The target is the YjbR protein from Chitinophaga.

Target sequence: MNLDAYTYLQQVRAIALALPGVTEAPCHGTPGFWVHKKLLGRIKEDGETLAIRTQEREKWMEAAPDIFFITDHYQNYPMMLIHLAKVDQKDLAGLFLAAWKERAPKKLQQAYEEPAKKQKKS

Starting minibinder: MPLSPIEKYLIFWVILVNLRKAIKENPGDRELVRRLERAEKAVKAILEPLDEETQREREEAEQ

All structures and binding changes described here were computed, and none was measured.

## Candidate 1: Position 13

The first swap changed the binder's tryptophan 13 to isoleucine. In the first helix, Trp13 had rested against the target's Leu9, Pro31, Ile43 and Gly47. The candidate scored far below the parent sequence, and no reliable complex emerged. Isoleucine probably could not span the surface covered by the broad indole ring.

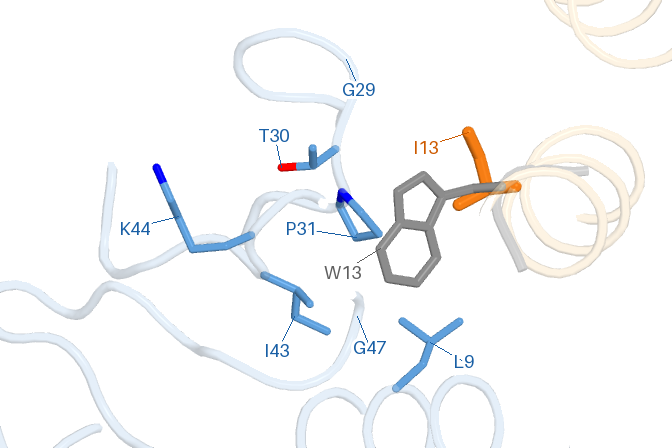
Tryptophan 13 to isoleucine, overlaid on the parent's pose near Leu9, Pro31 and Ile43, with the old side chain gray, the new one orange and target residues blue. In every panel, a dashed line is a polar contact in that particular model; only those that persist from model to model count as bonds in the text.

## Candidate 2: Position 17

One turn along, valine 17 to lysine replaced a side chain touching the target's Ala5 and Gly47. This was predicted to impair binding severely, and the binder's placement became uncertain. A long, charged side chain likely fitted poorly against such small residues.

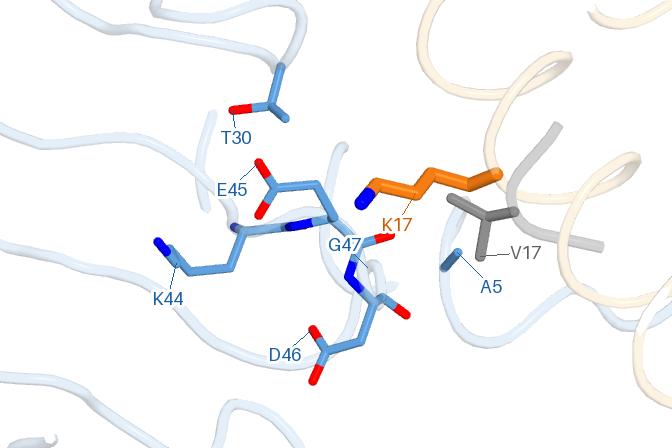
Valine 17 to lysine, overlaid on the parent's pose near the target's Ala5 and Gly47.

## Candidate 3: Position 57

Glutamate 57 to aspartate shortened a second-helix residue that formed a salt bridge with the target's Lys37. Predicted binding hardly moved, and the parent stayed. Asp57 lost the bridge and only grazed the target's Lys38, suggesting that the charge pair contributed little.

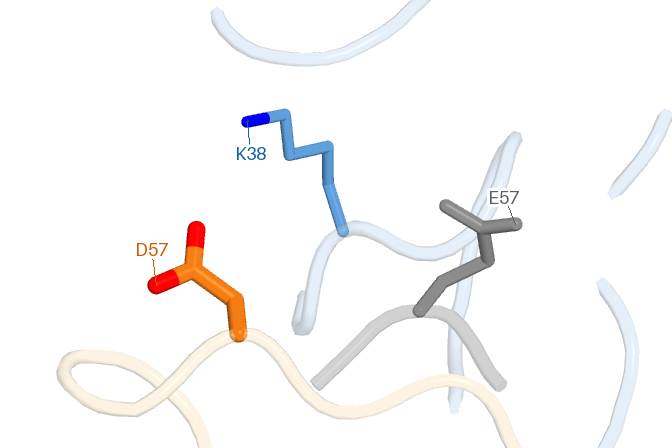
Glutamate 57 to aspartate, beside the target's Lys38.

## Candidate 4: Position 9

Next came tyrosine 9 to valine. The tyrosine lay along the target's Pro26, Gly29, Thr30 and Pro31, hydrogen bonding to the backbone of Gly29 and Thr30. The score fell far below the parent's, with no dependable binding pose. Aromatic rings pack well against prolines, and valine presumably offered too little surface to replace one.

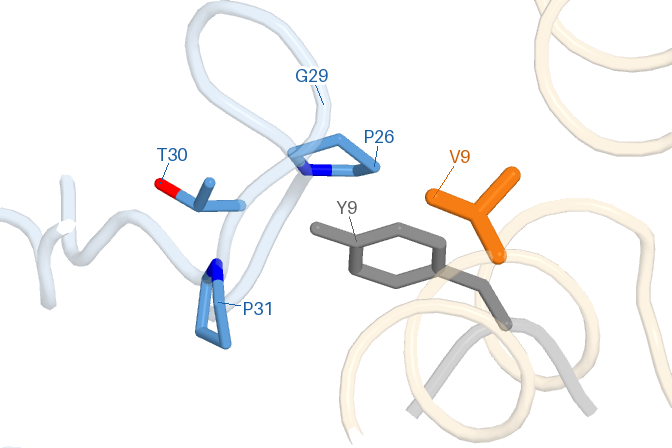
Tyrosine 9 to valine, with the target's Pro26, Gly29, Thr30 and Pro31.

## Candidate 5: Position 13

Tryptophan 13 to leucine put another aliphatic side chain where the indole met the target's Leu9, Pro31, Ile43 and Gly47. The swap was predicted to impair binding greatly, leaving the complex ill defined. Leucine branches differently from isoleucine, so their shared lack of a large, flat ring was the likelier problem.

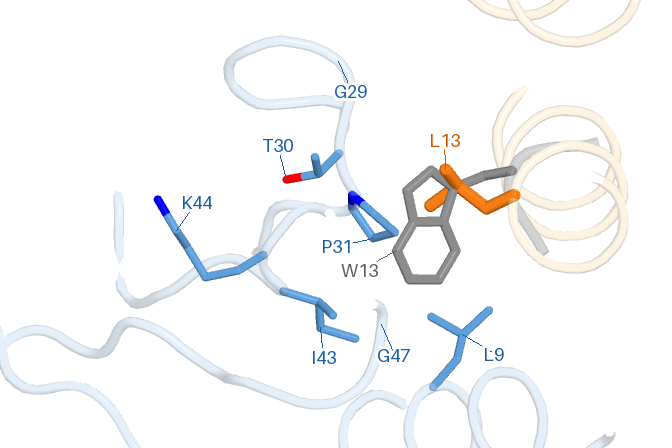
Tryptophan 13 to leucine, overlaid on the parent's pose near the target's Leu9, Pro31 and Ile43.

## Candidate 6: Position 27

Proline 27 to alanine altered a binder loop residue with no consistent target contact. This candidate scored above the parent sequence and took its place.

Ala27 also stayed clear of the target. Elsewhere, the binder's Thr54 gained contact with the target's Pro26, while binder residues Ile6, Glu57 and Glu60 lost interactions. A more flexible loop may have let the helices settle differently, but the contacts did not explain the gain.

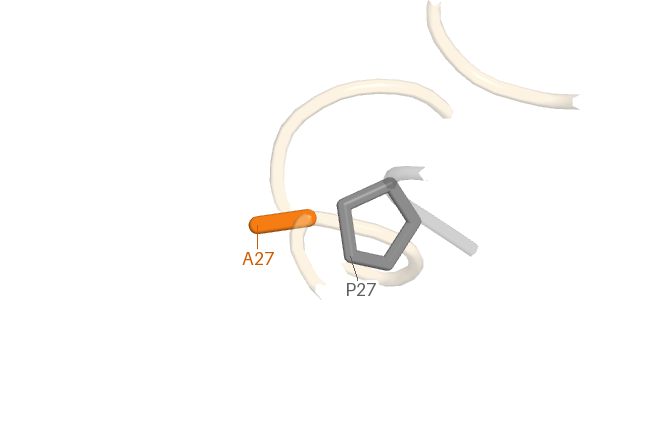
Proline 27 to alanine, with no target residue close enough to draw.

## Candidate 7: Position 58

In the second helix, arginine 58 to tryptophan replaced a residue leaning on the target's Ala25 and Trp34. It scored about level with the parent and was not kept. Trp58 touched the same pair, so arginine's long carbon chain may already have supplied the useful packing.

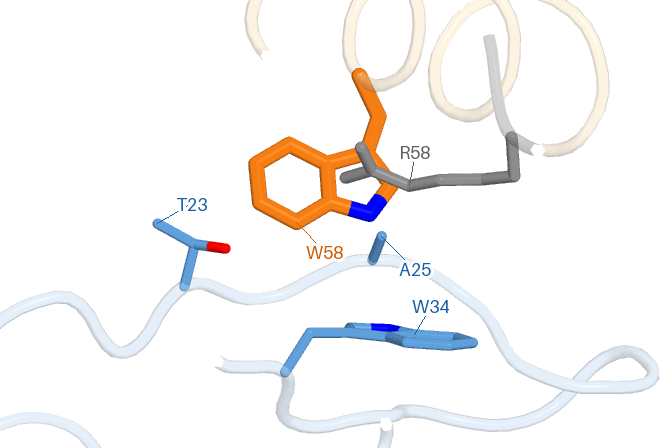
Arginine 58 to tryptophan, near the target's Ala25 and Trp34.

## Candidate 8: Position 63

Glutamine 63 to leucine changed the binder's terminal residue, which had no lasting target contact in this parent. Predicted binding was essentially unchanged, and the swap was dropped. Leucine found no partner either. The neighboring Glu62 formed a salt bridge with the target's Lys37, apparently to little effect.

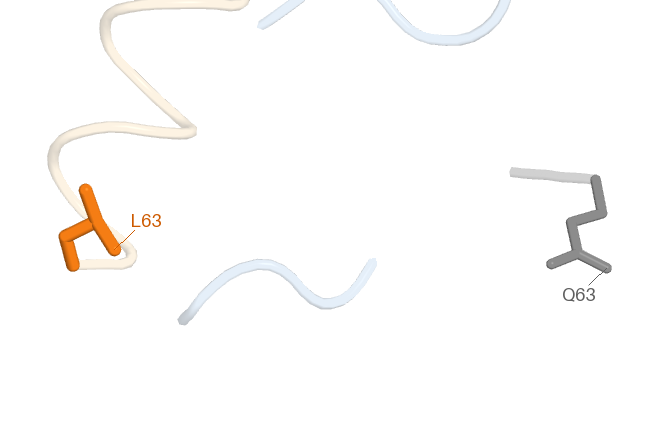
Glutamine 63 to leucine, with no target residue near enough to show.

## Candidate 9: Position 9

Tyrosine 9 to tryptophan enlarged the ring that touched the target's Pro26, Thr30 and Pro31 and hydrogen bonded to the backbone of Gly29 and Thr30. The swap was predicted to improve binding and joined Ala27 in the parent sequence.

Trp9 gave up those hydrogen bonds but covered all four residues. The binder's Ile6 and Leu50 also reached the target's Pro26, and its Asp51 hydrogen bonded to the Gly29 backbone. Broader packing plausibly outweighed the lost bonds.

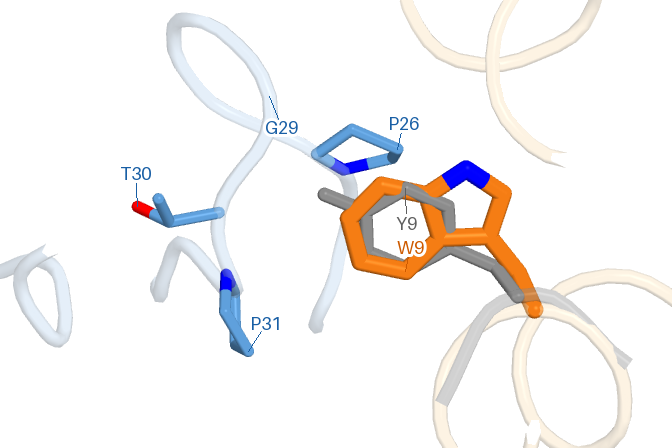
Tyrosine 9 to tryptophan, against the target's Pro26, Gly29, Thr30 and Pro31.

## Candidate 10: Position 14

Valine 14 to alanine trimmed a first-helix residue in contact with the target's Tyr6. The candidate landed far below the parent.

Ala14 touched both Ala5 and Tyr6 on the target, but the surrounding fit changed. The binder's Trp13, Val17 and Leu50 lost contact with the target's Leu9, Gly47 and Pro26, respectively, and its Glu7 approached the target's similarly charged Glu24. Valine's bulk may have held the helix at the angle its neighbors needed.

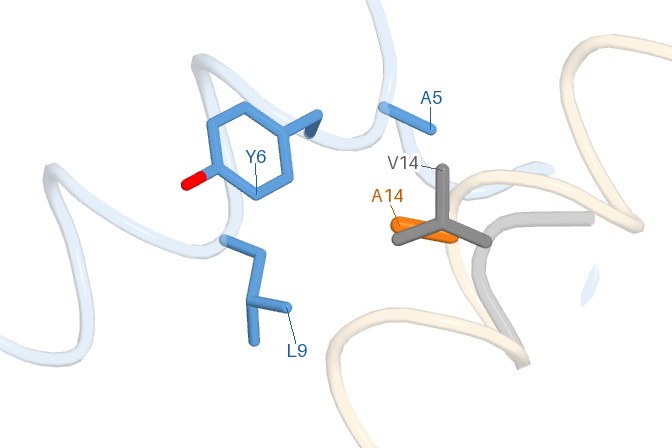
Valine 14 to alanine, beside the target's Ala5, Tyr6 and Leu9.

## Candidate 11: Position 13

Tryptophan 13 to alanine removed a ring that now contacted the target's Leu9, Thr30, Pro31, Ile43 and Gly47. Binding was predicted to be badly impaired, and no trustworthy pose was found. A methyl group presumably left this patch uncovered, consistent with the isoleucine and leucine results.

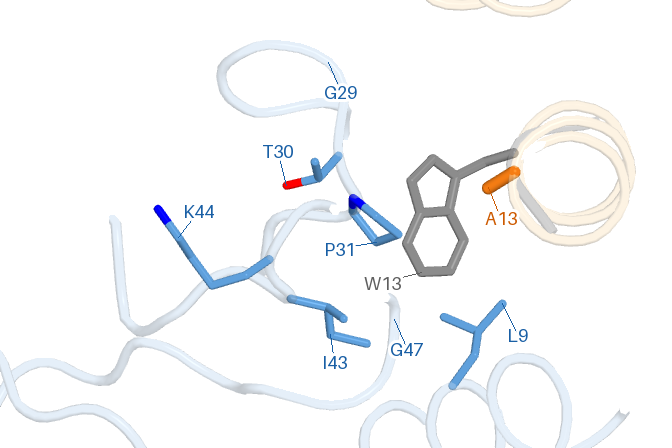
Tryptophan 13 to alanine, overlaid on the parent's pose near the target's Leu9, Pro31 and Ile43.

## Candidate 12: Position 21

Lysine 21 to tyrosine replaced a first-helix residue that touched the target's Asn2 and paired with its Glu48. The two sequences scored about equally, so lysine remained. Tyr21 instead rested on the target's Met1. Either that packing offset the lost salt bridge or neither mattered much.

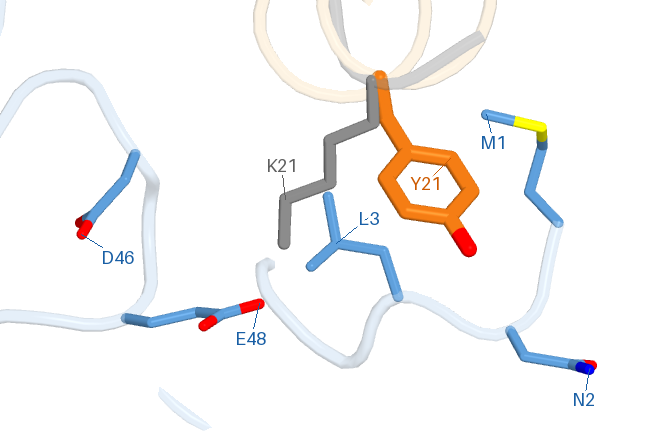
Lysine 21 to tyrosine, near the target's Met1, Asn2 and Glu48.

## Candidate 13: Position 54

Threonine 54 to tyrosine introduced a ring where the second helix met the target's Pro26. No real change in binding was predicted, and the parent stood. Tyr54 touched both Ala25 and Pro26, and the binder's Glu62 paired with the target's Arg53. Extra contacts alone were evidently not enough.

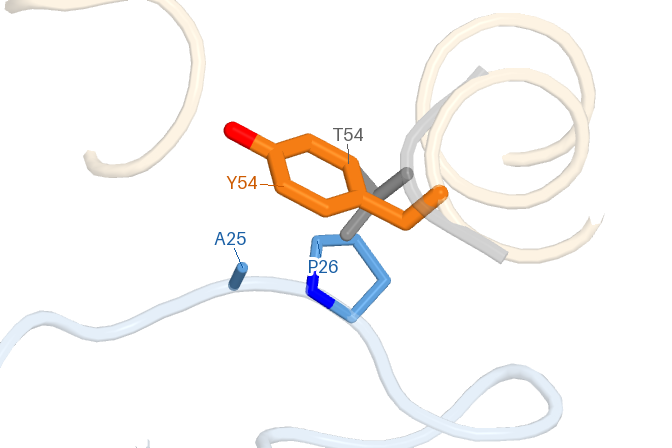
Threonine 54 to tyrosine, against the target's Ala25 and Pro26.

## Candidate 14: Position 18

Asparagine 18 to glutamine lengthened a first-helix side chain that hydrogen bonded to the backbone of the target's Asn2. The candidate roughly matched the parent's score and was set aside. Gln18 made the same bond, suggesting room for either amide.

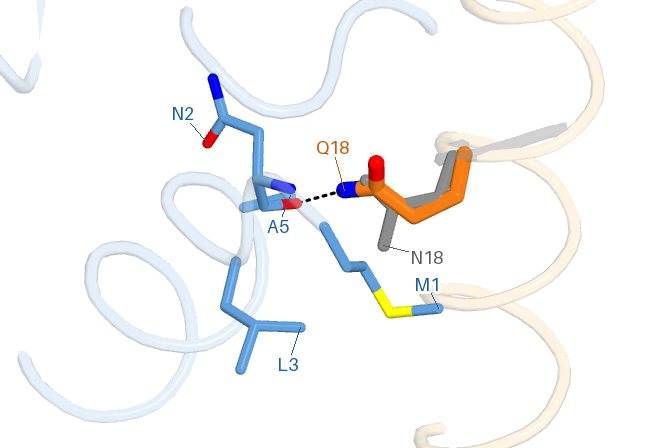
Asparagine 18 to glutamine, near the target's Asn2.

## Candidate 15: Position 54

Threonine 54 to isoleucine made the residue facing the target's Pro26 nonpolar while preserving its branched shape. This swap was predicted to improve binding and entered the parent sequence.

Ile54 packed against both Ala25 and Pro26. The binder's Gln55 gained a hydrogen bond to the Pro26 backbone and its Arg58 reached Ala25, while its Ile6 and Leu50 lost contacts there. Since tyrosine had touched the same pair without benefit, isoleucine's compact shape probably seated the helix better.

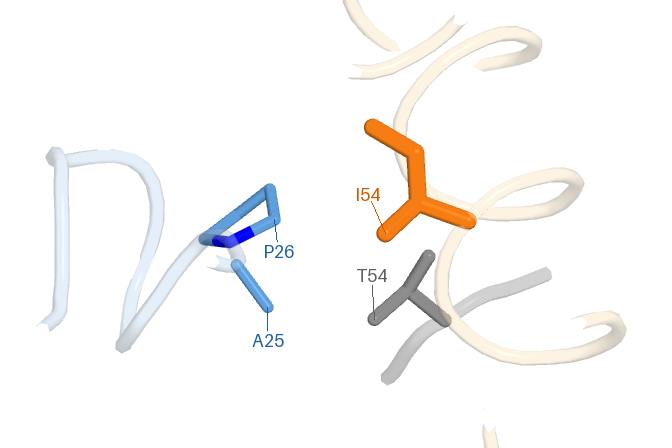
Threonine 54 to isoleucine, against the target's Ala25 and Pro26.

## Candidate 16: Position 9

Tryptophan 9 to tyrosine restored the original residue where the indole covered the target's Pro26, Gly29, Thr30 and Pro31. It scored about the same as the parent, which kept tryptophan.

Tyr9 packed only on Pro26 but recovered the backbone hydrogen bonds to Gly29 and Thr30. Tryptophan's earlier advantage was therefore not general, and the two rings may have been comparable once Ile54 was present.

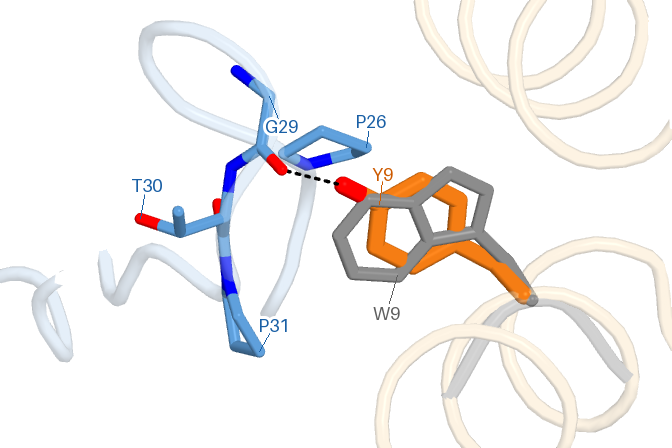
Tryptophan 9 to tyrosine, with the target's Pro26, Gly29, Thr30 and Pro31.

## What the predictions favored

The best design was candidate 15, combining proline 27 to alanine, tyrosine 9 to tryptophan and threonine 54 to isoleucine. It scored far above the starting minibinder, with a confidently predicted interface.

Final sequence: MPLSPIEKWLIFWVILVNLRKAIKENAGDRELVRRLERAEKAVKAILEPLDEEIQREREEAEQ

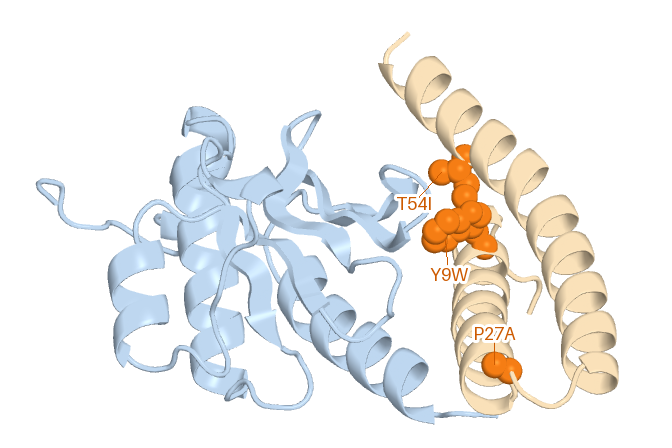
The final complex, with the target pale blue, the binder pale orange and the changed side chains as orange spheres.

The predictions favored two aromatic anchors on the binder's first helix: tryptophan at 13 for the target's Leu9, Pro31 and Ile43, and tryptophan or tyrosine at 9 for its stretch from Pro26 to Pro31. Beside them, they preferred valine at 14 against the target's Tyr6 and at 17 against its Ala5 and Gly47. On the second helix, compact, nonpolar isoleucine at 54 suited the target's Ala25 and Pro26. Alanine at 27 helped for unclear reasons, while the swaps tried at binder positions 18, 21, 57, 58 and 63 made little difference.

The changes to avoid, by these predictions, were replacing either aromatic anchor with a smaller aliphatic residue, shrinking the binder's Val14, and putting a long, charged side chain at 17.